Antibody Fv design against a Collinsella Immunity protein 35 domain-containing protein

The binder covers a surface of loops, strands and helices on the Immunity protein 35 domain-containing protein from Collinsella. This surface mixes exposed backbone with hydrophobic and acidic side chains. All structures and binding outcomes here come from computation, not measurement.

Target sequence: MLTLEEAIKPILEEEAVDGYGPVCAYEGKYHWFVGFGFDGKMAPGDTPYAIDKETGKIDFFPIPFFLRGESPSAIELEMEKAHEVKIQ

Starting design: VH: EVQLVESGGGLVQPGGSLRLSCAASGFRLRKYWIHWVRQAPGKGLEWVASIFSSAGSTSYADSVKGRFTISADTSKNTAYLQMNSLRAEDTAVYYCARALYFRTVSGVQTLLYYWGQGTLVTVSS VL: DIQMTQSPSSLSASVGDRVTITCRASQSDAGIYVAWYQQKPGKAPKLLIYSDTTLQSGVPSRFSGSRSGTDFTLTISSLQPEDFATYYCQQSGKTAPFTFGQGTKVELK

The two are predicted to dock like this:
Amino acid sequence: MLTLEEAIKPILEEEAVDGYGPVCAYEGKYHWFVGFGFDGKMAPGDTPYAIDKETGKIDFFPIPFFLRGESPSAIELEMEKAHEVKIQ
Amino acid sequence: EVQLVESGGGLVQPGGSLRLSCAASGFRLRKYWIHWVRQAPGKGLEWVASIFSSAGSTSYADSVKGRFTISADTSKNTAYLQMNSLRAEDTAVYYCARALYFRTVSGVQTLLYYWGQGTLVTVSS
Amino acid sequence: DIQMTQSPSSLSASVGDRVTITCRASQSDAGIYVAWYQQKPGKAPKLLIYSDTTLQSGVPSRFSGSRSGTDFTLTISSLQPEDFATYYCQQSGKTAPFTFGQGTKVELK
Repeated sequence: MLTLEEAIKPILEEEAVDGYGPVCAYEGKYHWFVGFGFDGKMAPGDTPYAIDKETGKIDFFPIPFFLRGESPSAIELEMEKAHEVKIQ
Repeated sequence: EVQLVESGGGLVQPGGSLRLSCAASGFRLRKYWIHWVRQAPGKGLEWVASIFSSAGSTSYADSVKGRFTISADTSKNTAYLQMNSLRAEDTAVYYCARALYFRTVSGVQTLLYYWGQGTLVTVSS
Repeated sequence: DIQMTQSPSSLSASVGDRVTITCRASQSDAGIYVAWYQQKPGKAPKLLIYSDTTLQSGVPSRFSGSRSGTDFTLTISSLQPEDFATYYCQQSGKTAPFTFGQGTKVELK
């Protein structure tokens, strides 16, 4: 399974801009959930990346289930249960 | 069930202060952006401030910068809006909201789906 | 910041009329998405449409959204008595704080 550092590396390489980096992180059962921002701050309305811990694939939050009258998505349930991890 | 309940509104004189609360239930507040949006009587909606407490991130509309402070107490699952140096033009119903997001390869969209019922702030002599 | 200029500010219409409300974005940025909200007196706004054209679940099919360049349109094909409300557009697709149009009050004639 990928470490947090391994999971975020491709994002940092693609977004090689001064001051851009991880600001908060959560470990779920299947994903790393990582918020990115500039100078330690996320922009209002940003969402965390969901990064598969085995493959490194970036999963996106789906169109909200309740806009369709459905139960919460599996990834939203996972994120709610995820525990905070330190970035450093 | 996701719910948001605003409180702390009332009548206050110009130059006064007031603190609004937004009590959240059905979700962990620290994991989501919480927004304050206000509406002056007979007027449109105006975004005021936002917080993402897990990252310590806040943002403010220019009209309130330096006067308003958004904060959260995650142990109480509650966000706050401290309003100082109040002016007549701050008179409004204040809503708190939790946005919904979806992130695709084409971008991120922020949708205000969950709203409280609002709390009225009147700034008047 | 992107400004959303909404028109008209108000209109009067009869049941069965076709109603059209327009929002214009101040920039031609292709990354702009628009949501539409309905608000009735004394209530919080209700999401109707997101991503310019997608109806929220439970919203009647008489509501539709469209986009042409920086012009975004909400249409009610046949106005019903329950559609008397104020409608707002909202820019939702930038990472900066979202902005609302000024609103359009739809009044029964």

Binder residues are marked HC (heavy chain) or LC (light chain), and unmarked residues belong to the target. Numbering is sequential along each chain and follows no antibody scheme. Each candidate is made from, and compared with, the best design so far, called the parent.

1. The first candidate combines HC Phe27His, HC Lys31Tyr, HC Ser57Tyr and HC Phe102Val. In the parent, HC Phe27 grazes Glu80, HC Lys31 hydrogen-bonds to the backbone of Met79, Glu80 and Ala82, HC Ser57 bonds to the Met42 backbone, and HC Phe102 rests on Ile63 and Pro64. The set is predicted to diminish binding sharply. No reliable pose emerges, though the loss of lysine's backbone bonds is one plausible cause.

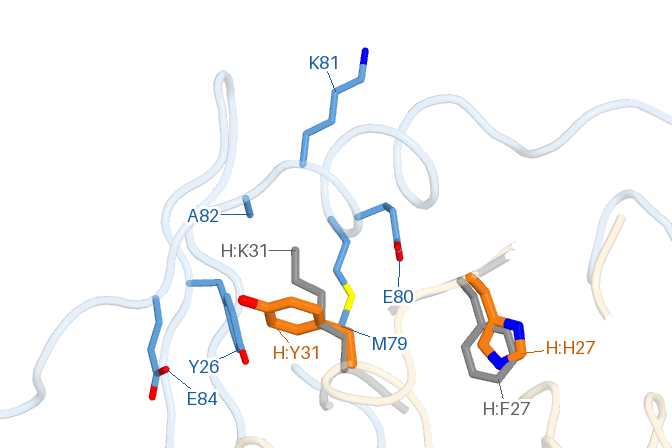
HC Lys31Tyr and HC Phe27His on the parent's pose near Tyr26, Met79, Glu80 and Ala82, with old side chains gray, new ones orange and target residues blue. Each close-up shows one of several predicted models, with close polar atoms joined by dashes; the description keeps to bonds found in a majority of the models.

2. HC Ser57Thr adds a methyl group to the CDR-H2 serine that bonds to Met42, and HC Tyr101Ile replaces a CDR-H3 ring lying against Thr47. Together they are predicted to diminish binding greatly. The complex cannot be modelled with confidence, so contacts do not show which mutation is responsible.

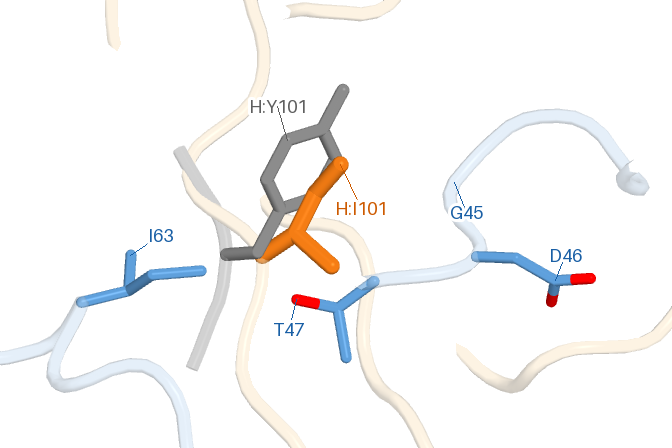
HC Tyr101Ile beside Gly45, Asp46, Thr47 and Ile63.

3. HC Arg28Gly changes a CDR-H1 residue whose backbone bonds to Glu80, while HC Ser57Ala removes the hydroxyl facing Met42. Predicted binding is much diminished, and the pose is uncertain. Alanine cannot make the serine's hydrogen bond, and glycine may loosen its loop.

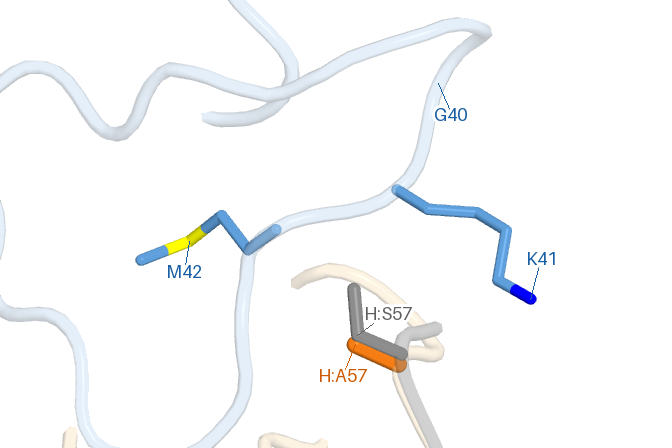
HC Ser57Ala beside Gly40, Lys41 and Met42.

4. HC Arg30Ser alters a residue that only brushes Tyr26, and LC Pro97Leu a CDR-L3 residue with no lasting target contact. The pair is predicted to diminish binding severely. There is no dependable pose, and the parent's contacts do not explain the loss, although the proline may help shape its loop.

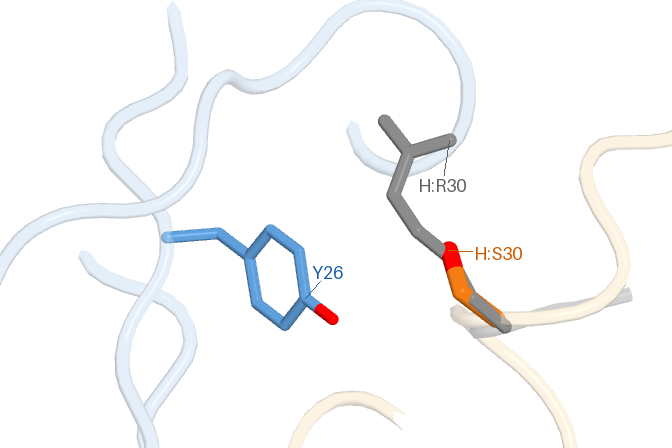
HC Arg30Ser next to Tyr26.

5. HC Arg103Ser comes with LC Ala96Met. The CDR-H3 arginine lies against Tyr49 and Phe60 and hydrogen-bonds to Tyr49 and the backbones of Thr47 and Phe61, whereas the alanine hardly reaches Pro44. This candidate is predicted to diminish binding by a wide margin. Its placement is unresolved, but serine is probably too short to cover the arginine's site.

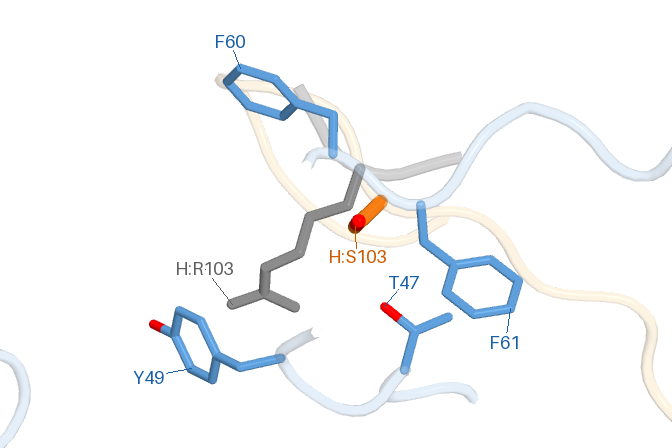
HC Arg103Ser among Thr47, Tyr49, Phe60 and Phe61.

6. HC Lys31Ile and HC Arg103Leu make two basic residues hydrophobic, the lysine bonded to the backbone around Glu80 and the arginine bonded to Thr47 and Tyr49. The mutations are predicted to diminish binding strongly, and no trustworthy pose results. Neither new side chain can donate a hydrogen bond, which likely matters at one or both sites.

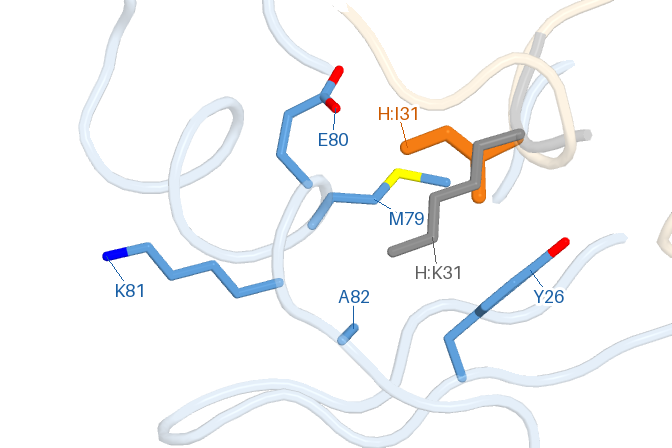
HC Lys31Ile with Tyr26, Met79, Glu80 and Ala82.

7. HC Tyr101Ala removes the ring against Thr47, and HC Tyr113Phe takes the hydroxyl off a ring resting on Phe66 and Leu67. The combination is predicted to diminish binding. The phenylalanine keeps both contacts, but the alanine only skims Gly45 to Thr47, perhaps leaving that space underfilled. CDR-L3 gains contacts with Pro44, while the bonds from HC Arg103 to Tyr49 and from LC Ser57 to Leu67 disappear.

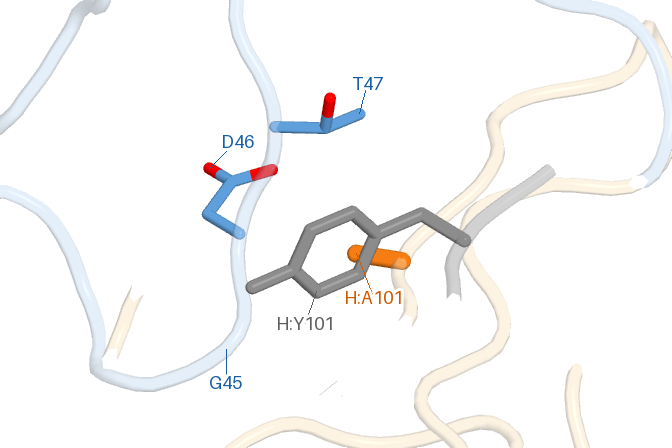
HC Tyr101Ala facing Gly45, Asp46 and Thr47.

8. HC Trp33Tyr and HC Thr110Pro face the same target loop. The tryptophan lies along Met42 to Gly45 and bonds to the Asp46 backbone, and the threonine bonds to the Gly45 backbone. Binding is predicted to diminish. With no secure pose, the likely reasons are that tyrosine cannot match the indole's shape and that proline has no hydrogen-bond donor.

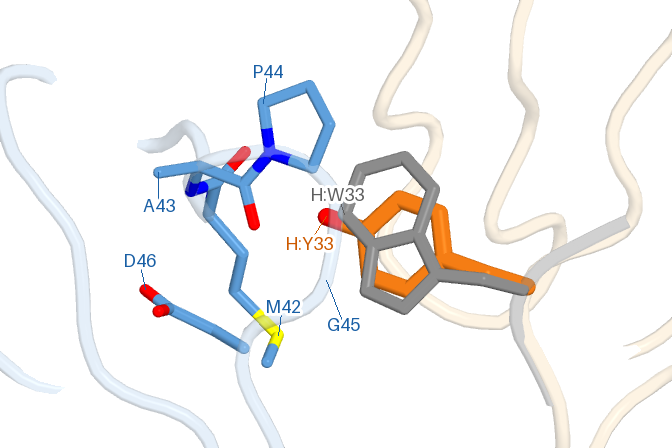
HC Trp33Tyr on the parent's pose, along Met42 to Asp46.

9. HC Tyr101Phe keeps a ring at the Thr47 contact, while HC Tyr113Leu replaces the one against Phe66 and Leu67. These mutations are predicted to diminish binding substantially. The model settles on no clear arrangement, so the effects of the lost hydroxyls and the lost ring cannot be separated.

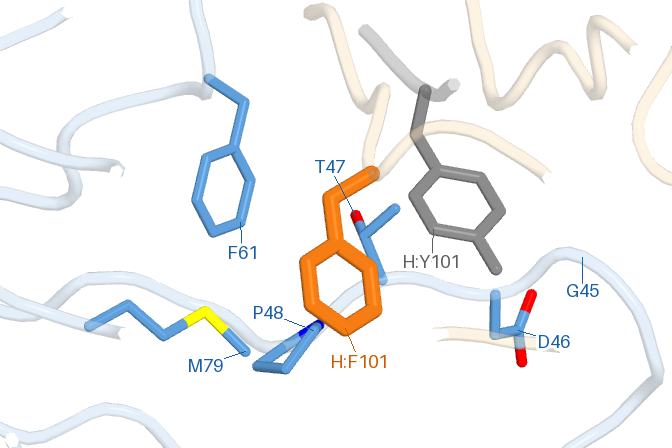
HC Tyr101Phe on the parent's pose near Thr47, Phe61 and Met79.

10. HC Ala99Gln lengthens a CDR-H3 residue with no stable target contact, and HC Tyr101Ile again replaces the ring on Thr47. The pair is predicted to boost binding greatly, and this candidate becomes the parent. The glutamine reaches Gly45 and hydrogen-bonds to its backbone, the isoleucine touches Thr47 and Phe61, and HC Phe102 also meets Phe61. The new bond and packing probably help. Since candidate 2 carries the same isoleucine, the accompanying mutation appears to decide the difference between them.

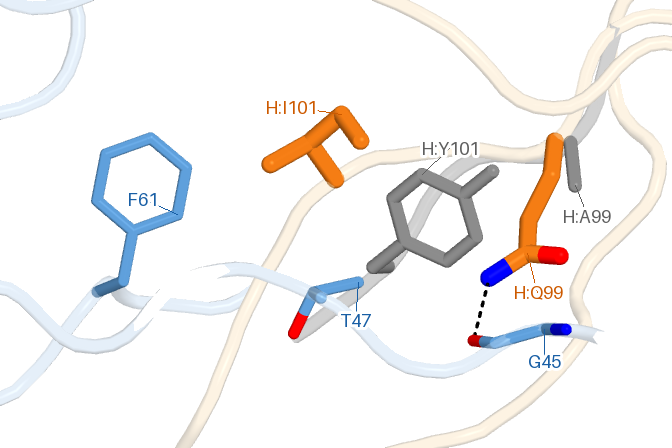
HC Tyr101Ile and HC Ala99Gln near Gly45, Thr47 and Phe61, with the earlier binder laid onto the new pose.

11. In CDR-H2, HC Phe52Glu replaces a ring against Cys24 and Met42, and HC Ala55Gln a methyl against Val23 and Met42. Predicted binding diminishes steeply. The binder adopts a different pose, with the glutamate on Pro62 and the glutamine lacking any regular partner. The hydrophobic patch probably accommodates the charge or the longer polar side chain poorly.

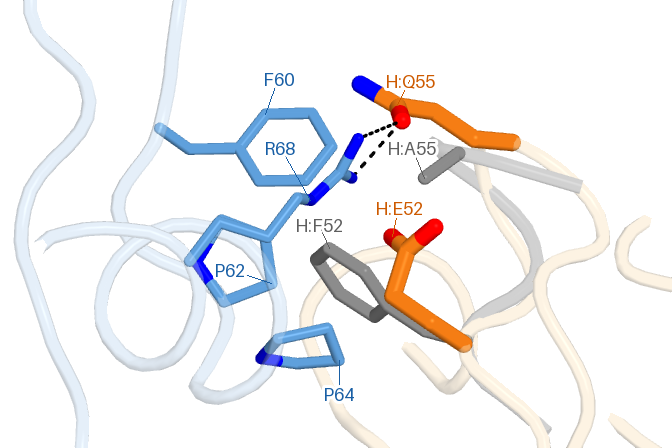
HC Ala55Gln and HC Phe52Glu with Phe60, Pro62, Pro64 and Arg68, the parent laid onto the candidate's pose.

12. HC Ala55Gly deletes the methyl touching Val23 and Met42, and HC Tyr113Thr shrinks the residue on Phe66 and Leu67. The two are predicted to diminish binding heavily. The glycine only grazes its patch, the threonine retains Phe66 alone, and HC Phe102 leaves Phe61. Reduced hydrophobic contact seems to outweigh a new bond from HC Arg30 to Tyr26.

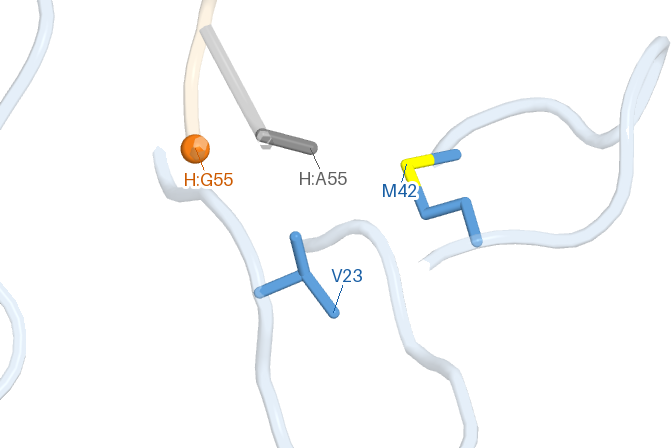
HC Ala55Gly beside Val23 and Met42.

13. This candidate carries HC Arg30Leu, HC Ser57Tyr, HC Phe102Gln and LC Ser51Asn. In the parent, HC Arg30 forms a salt bridge with Glu84, HC Ser57 bonds to Met42, HC Phe102 sits among Phe61, Ile63 and Pro64, and LC Ser51 has no consistent contact. The set is predicted to diminish binding drastically, with no reliable pose. Losing the salt bridge, the serine's bond or the aromatic packing could each contribute.

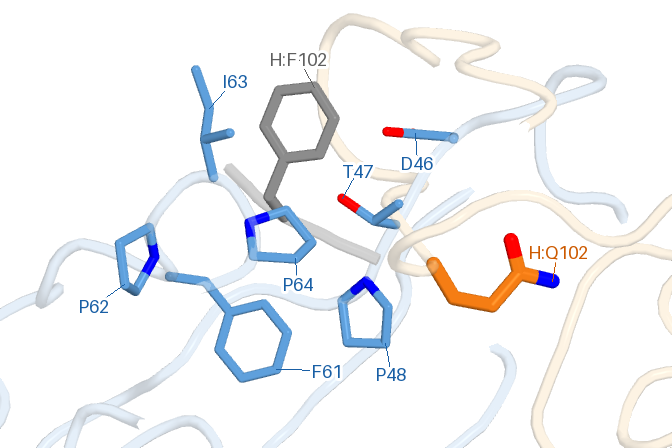
HC Phe102Gln on the parent's pose near Thr47, Phe61, Ile63 and Pro64.

14. HC Val108Thr puts a hydroxyl on a CDR-H3 residue that skims Gly45 to Thr47, and LC Tyr50Ile replaces a framework ring against Ile63 and Leu67. They are predicted to boost binding, and both are carried forward. The threonine contacts Asp46 and hydrogen-bonds to Thr47, while the isoleucine meets Phe66. CDR-H1 gains contacts with Glu80, although HC Phe102 and HC Leu100 lose some packing. Threonine may suit this polar spot because it adds a bonding group within valine's shape.

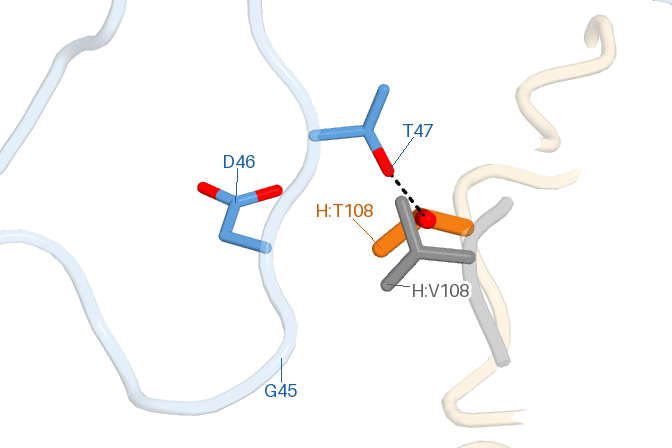
HC Val108Thr alongside Gly45, Asp46 and Thr47.

15. Within CDR-H3, HC Leu100Trp enlarges a residue touching Ile63, Phe65 and Phe66, and HC Val105Gly removes the side chain on Phe60. Binding is predicted to diminish greatly. The tryptophan lies on Pro64 and Phe66, and the glycine scarcely reaches Phe60. Poor fit of the larger ring, lost packing or a more flexible loop may be responsible.

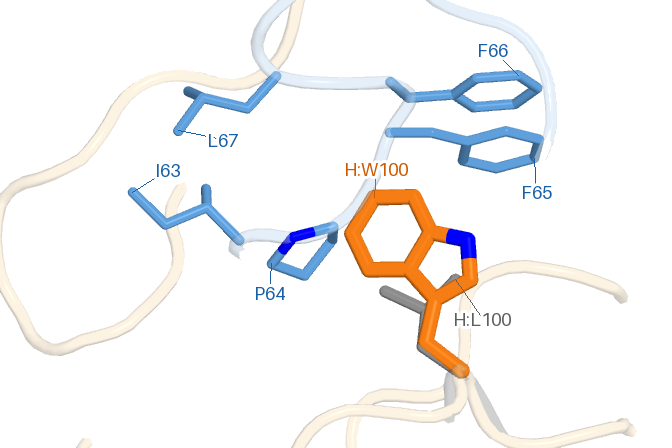
HC Leu100Trp against the stretch from Ile63 to Leu67.

16. HC Phe27Leu, HC Lys31Leu, HC Ser54Gly and HC Val105Ser come together. The phenylalanine brushes Glu80, the lysine bonds to the backbone around it, the serine bonds to Tyr26, and the valine rests on Phe60. The mutations are predicted to diminish binding. HC Leu27 and HC Ser105 keep similar contacts, but HC Leu31 offers only packing and HC Gly54 nearly loses touch. The missing hydrogen bonds are a likely cost, even though HC Arg28 takes over those to Met79 and Ala82.

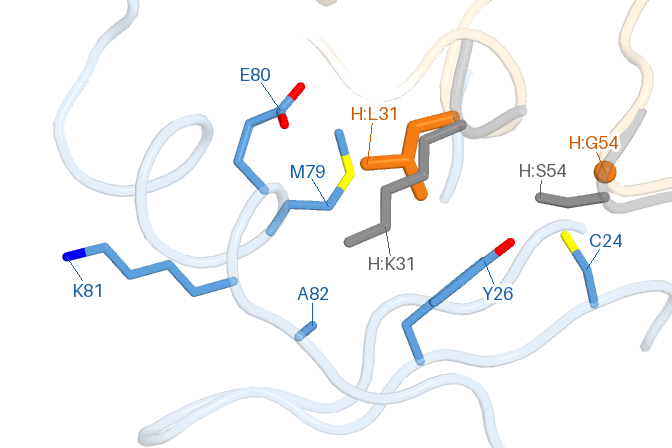
HC Lys31Leu and HC Ser54Gly with Cys24, Tyr26 and Met79 to Ala82.

17. HC Ser54Tyr enlarges the serine that touches Cys24 and bonds to Tyr26, and LC Ile50Met changes the residue on Phe66. Predicted binding is diminished. The tyrosine spans Cys24, Tyr26 and Glu84 without the hydrogen bond, the methionine shifts to Ile63, and HC Ala55 leaves Met42. Broader contact apparently does not make up for these losses.

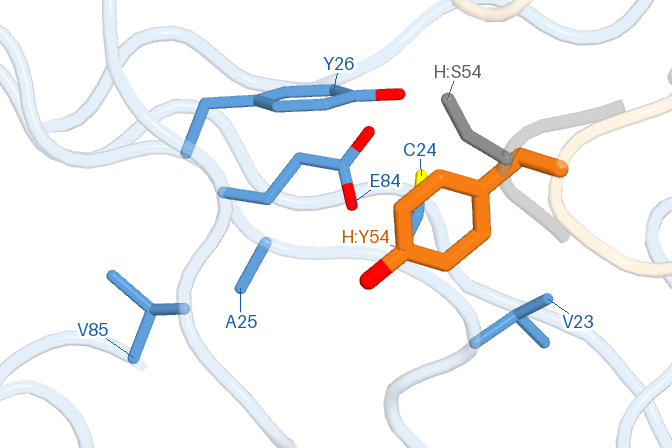
HC Ser54Tyr near Cys24, Tyr26 and Glu84.

18. The mutations are HC Arg28Ser, HC Phe52Tyr, HC Ile101Leu and LC Gln56Ala. The arginine forms a salt bridge with Glu80, the phenylalanine covers Cys24 and Met42, the isoleucine touches Phe61 and Met79, and the glutamine lies on Phe66. The set is predicted to boost binding and is kept. HC Ser28 still hydrogen-bonds to Glu80, HC Tyr52 retains the ring's packing and adds a bond to Tyr26, HC Leu101 also reaches Thr47 and Glu76, and LC Ala56 loses contact. The added bond and wider packing may explain the gain, but no mutation is tested alone.

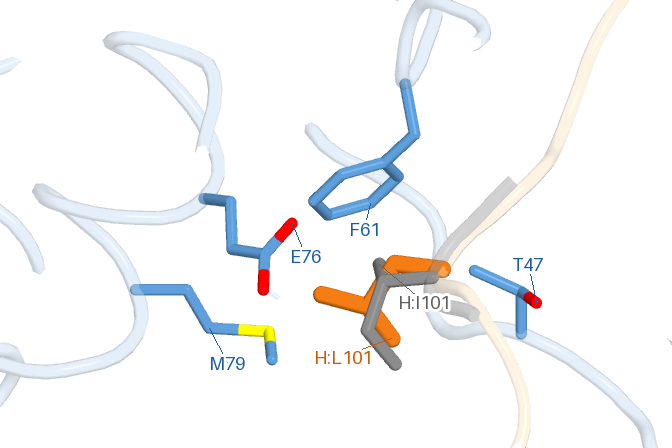
HC Ile101Leu among Thr47, Phe61, Glu76 and Met79.

Candidate 18 is the best design overall and is predicted to bind far better than the starting design. Relative to the start, it carries HC Arg28Ser, HC Phe52Tyr, HC Ala99Gln, HC Tyr101Leu, HC Val108Thr, LC Tyr50Ile and LC Gln56Ala.

Final design: VH: EVQLVESGGGLVQPGGSLRLSCAASGFSLRKYWIHWVRQAPGKGLEWVASIYSSAGSTSYADSVKGRFTISADTSKNTAYLQMNSLRAEDTAVYYCARQLLFRTVSGTQTLLYYWGQGTLVTVSS VL: DIQMTQSPSSLSASVGDRVTITCRASQSDAGIYVAWYQQKPGKAPKLLIISDTTLASGVPSRFSGSRSGTDFTLTISSLQPEDFATYYCQQSGKTAPFTFGQGTKVELK

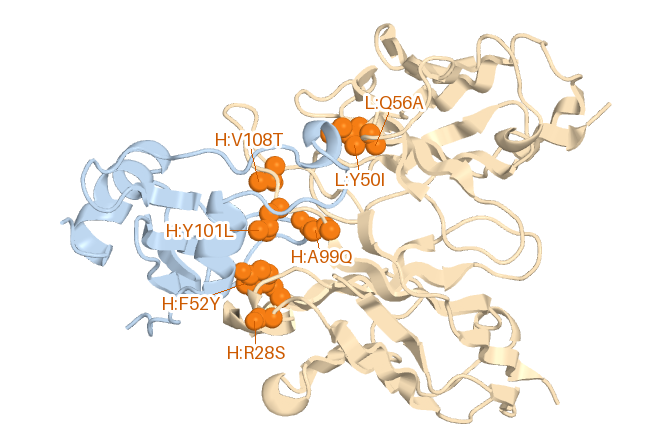
The final complex, with the target pale blue, the binder pale orange and side chains that differ from the start as orange spheres.

The predictions favor an interface carried by the heavy chain, with hydrogen-bond donors facing exposed target backbone. HC Lys31 serves Met79, Glu80 and Ala82, while HC Ser57, HC Gln99, HC Trp33 and HC Arg103 serve Met42, Gly45, Asp46 and Thr47, respectively. Basic residues complement the acidic ones, pairing HC Arg30 with Glu84, HC Arg98 with Glu76 and HC Arg103 with Asp46.

Around these bonds, the favored side chains are closely sized to their sites: an aromatic HC Tyr52 and a small HC Ala55 on Cys24 and Met42, an aliphatic HC Leu101 between Phe61 and Met79, HC Phe102 on Ile63 and HC Val105 on Phe60. Small hydroxyl residues suit HC positions 28, 54 and 108. Because every candidate changes several residues, these preferences remain inferences. The predictions argue against removing the donors that reach target backbone, putting charge on the Cys24 and Met42 patch, trimming contact residues to glycine, or replacing HC Tyr113.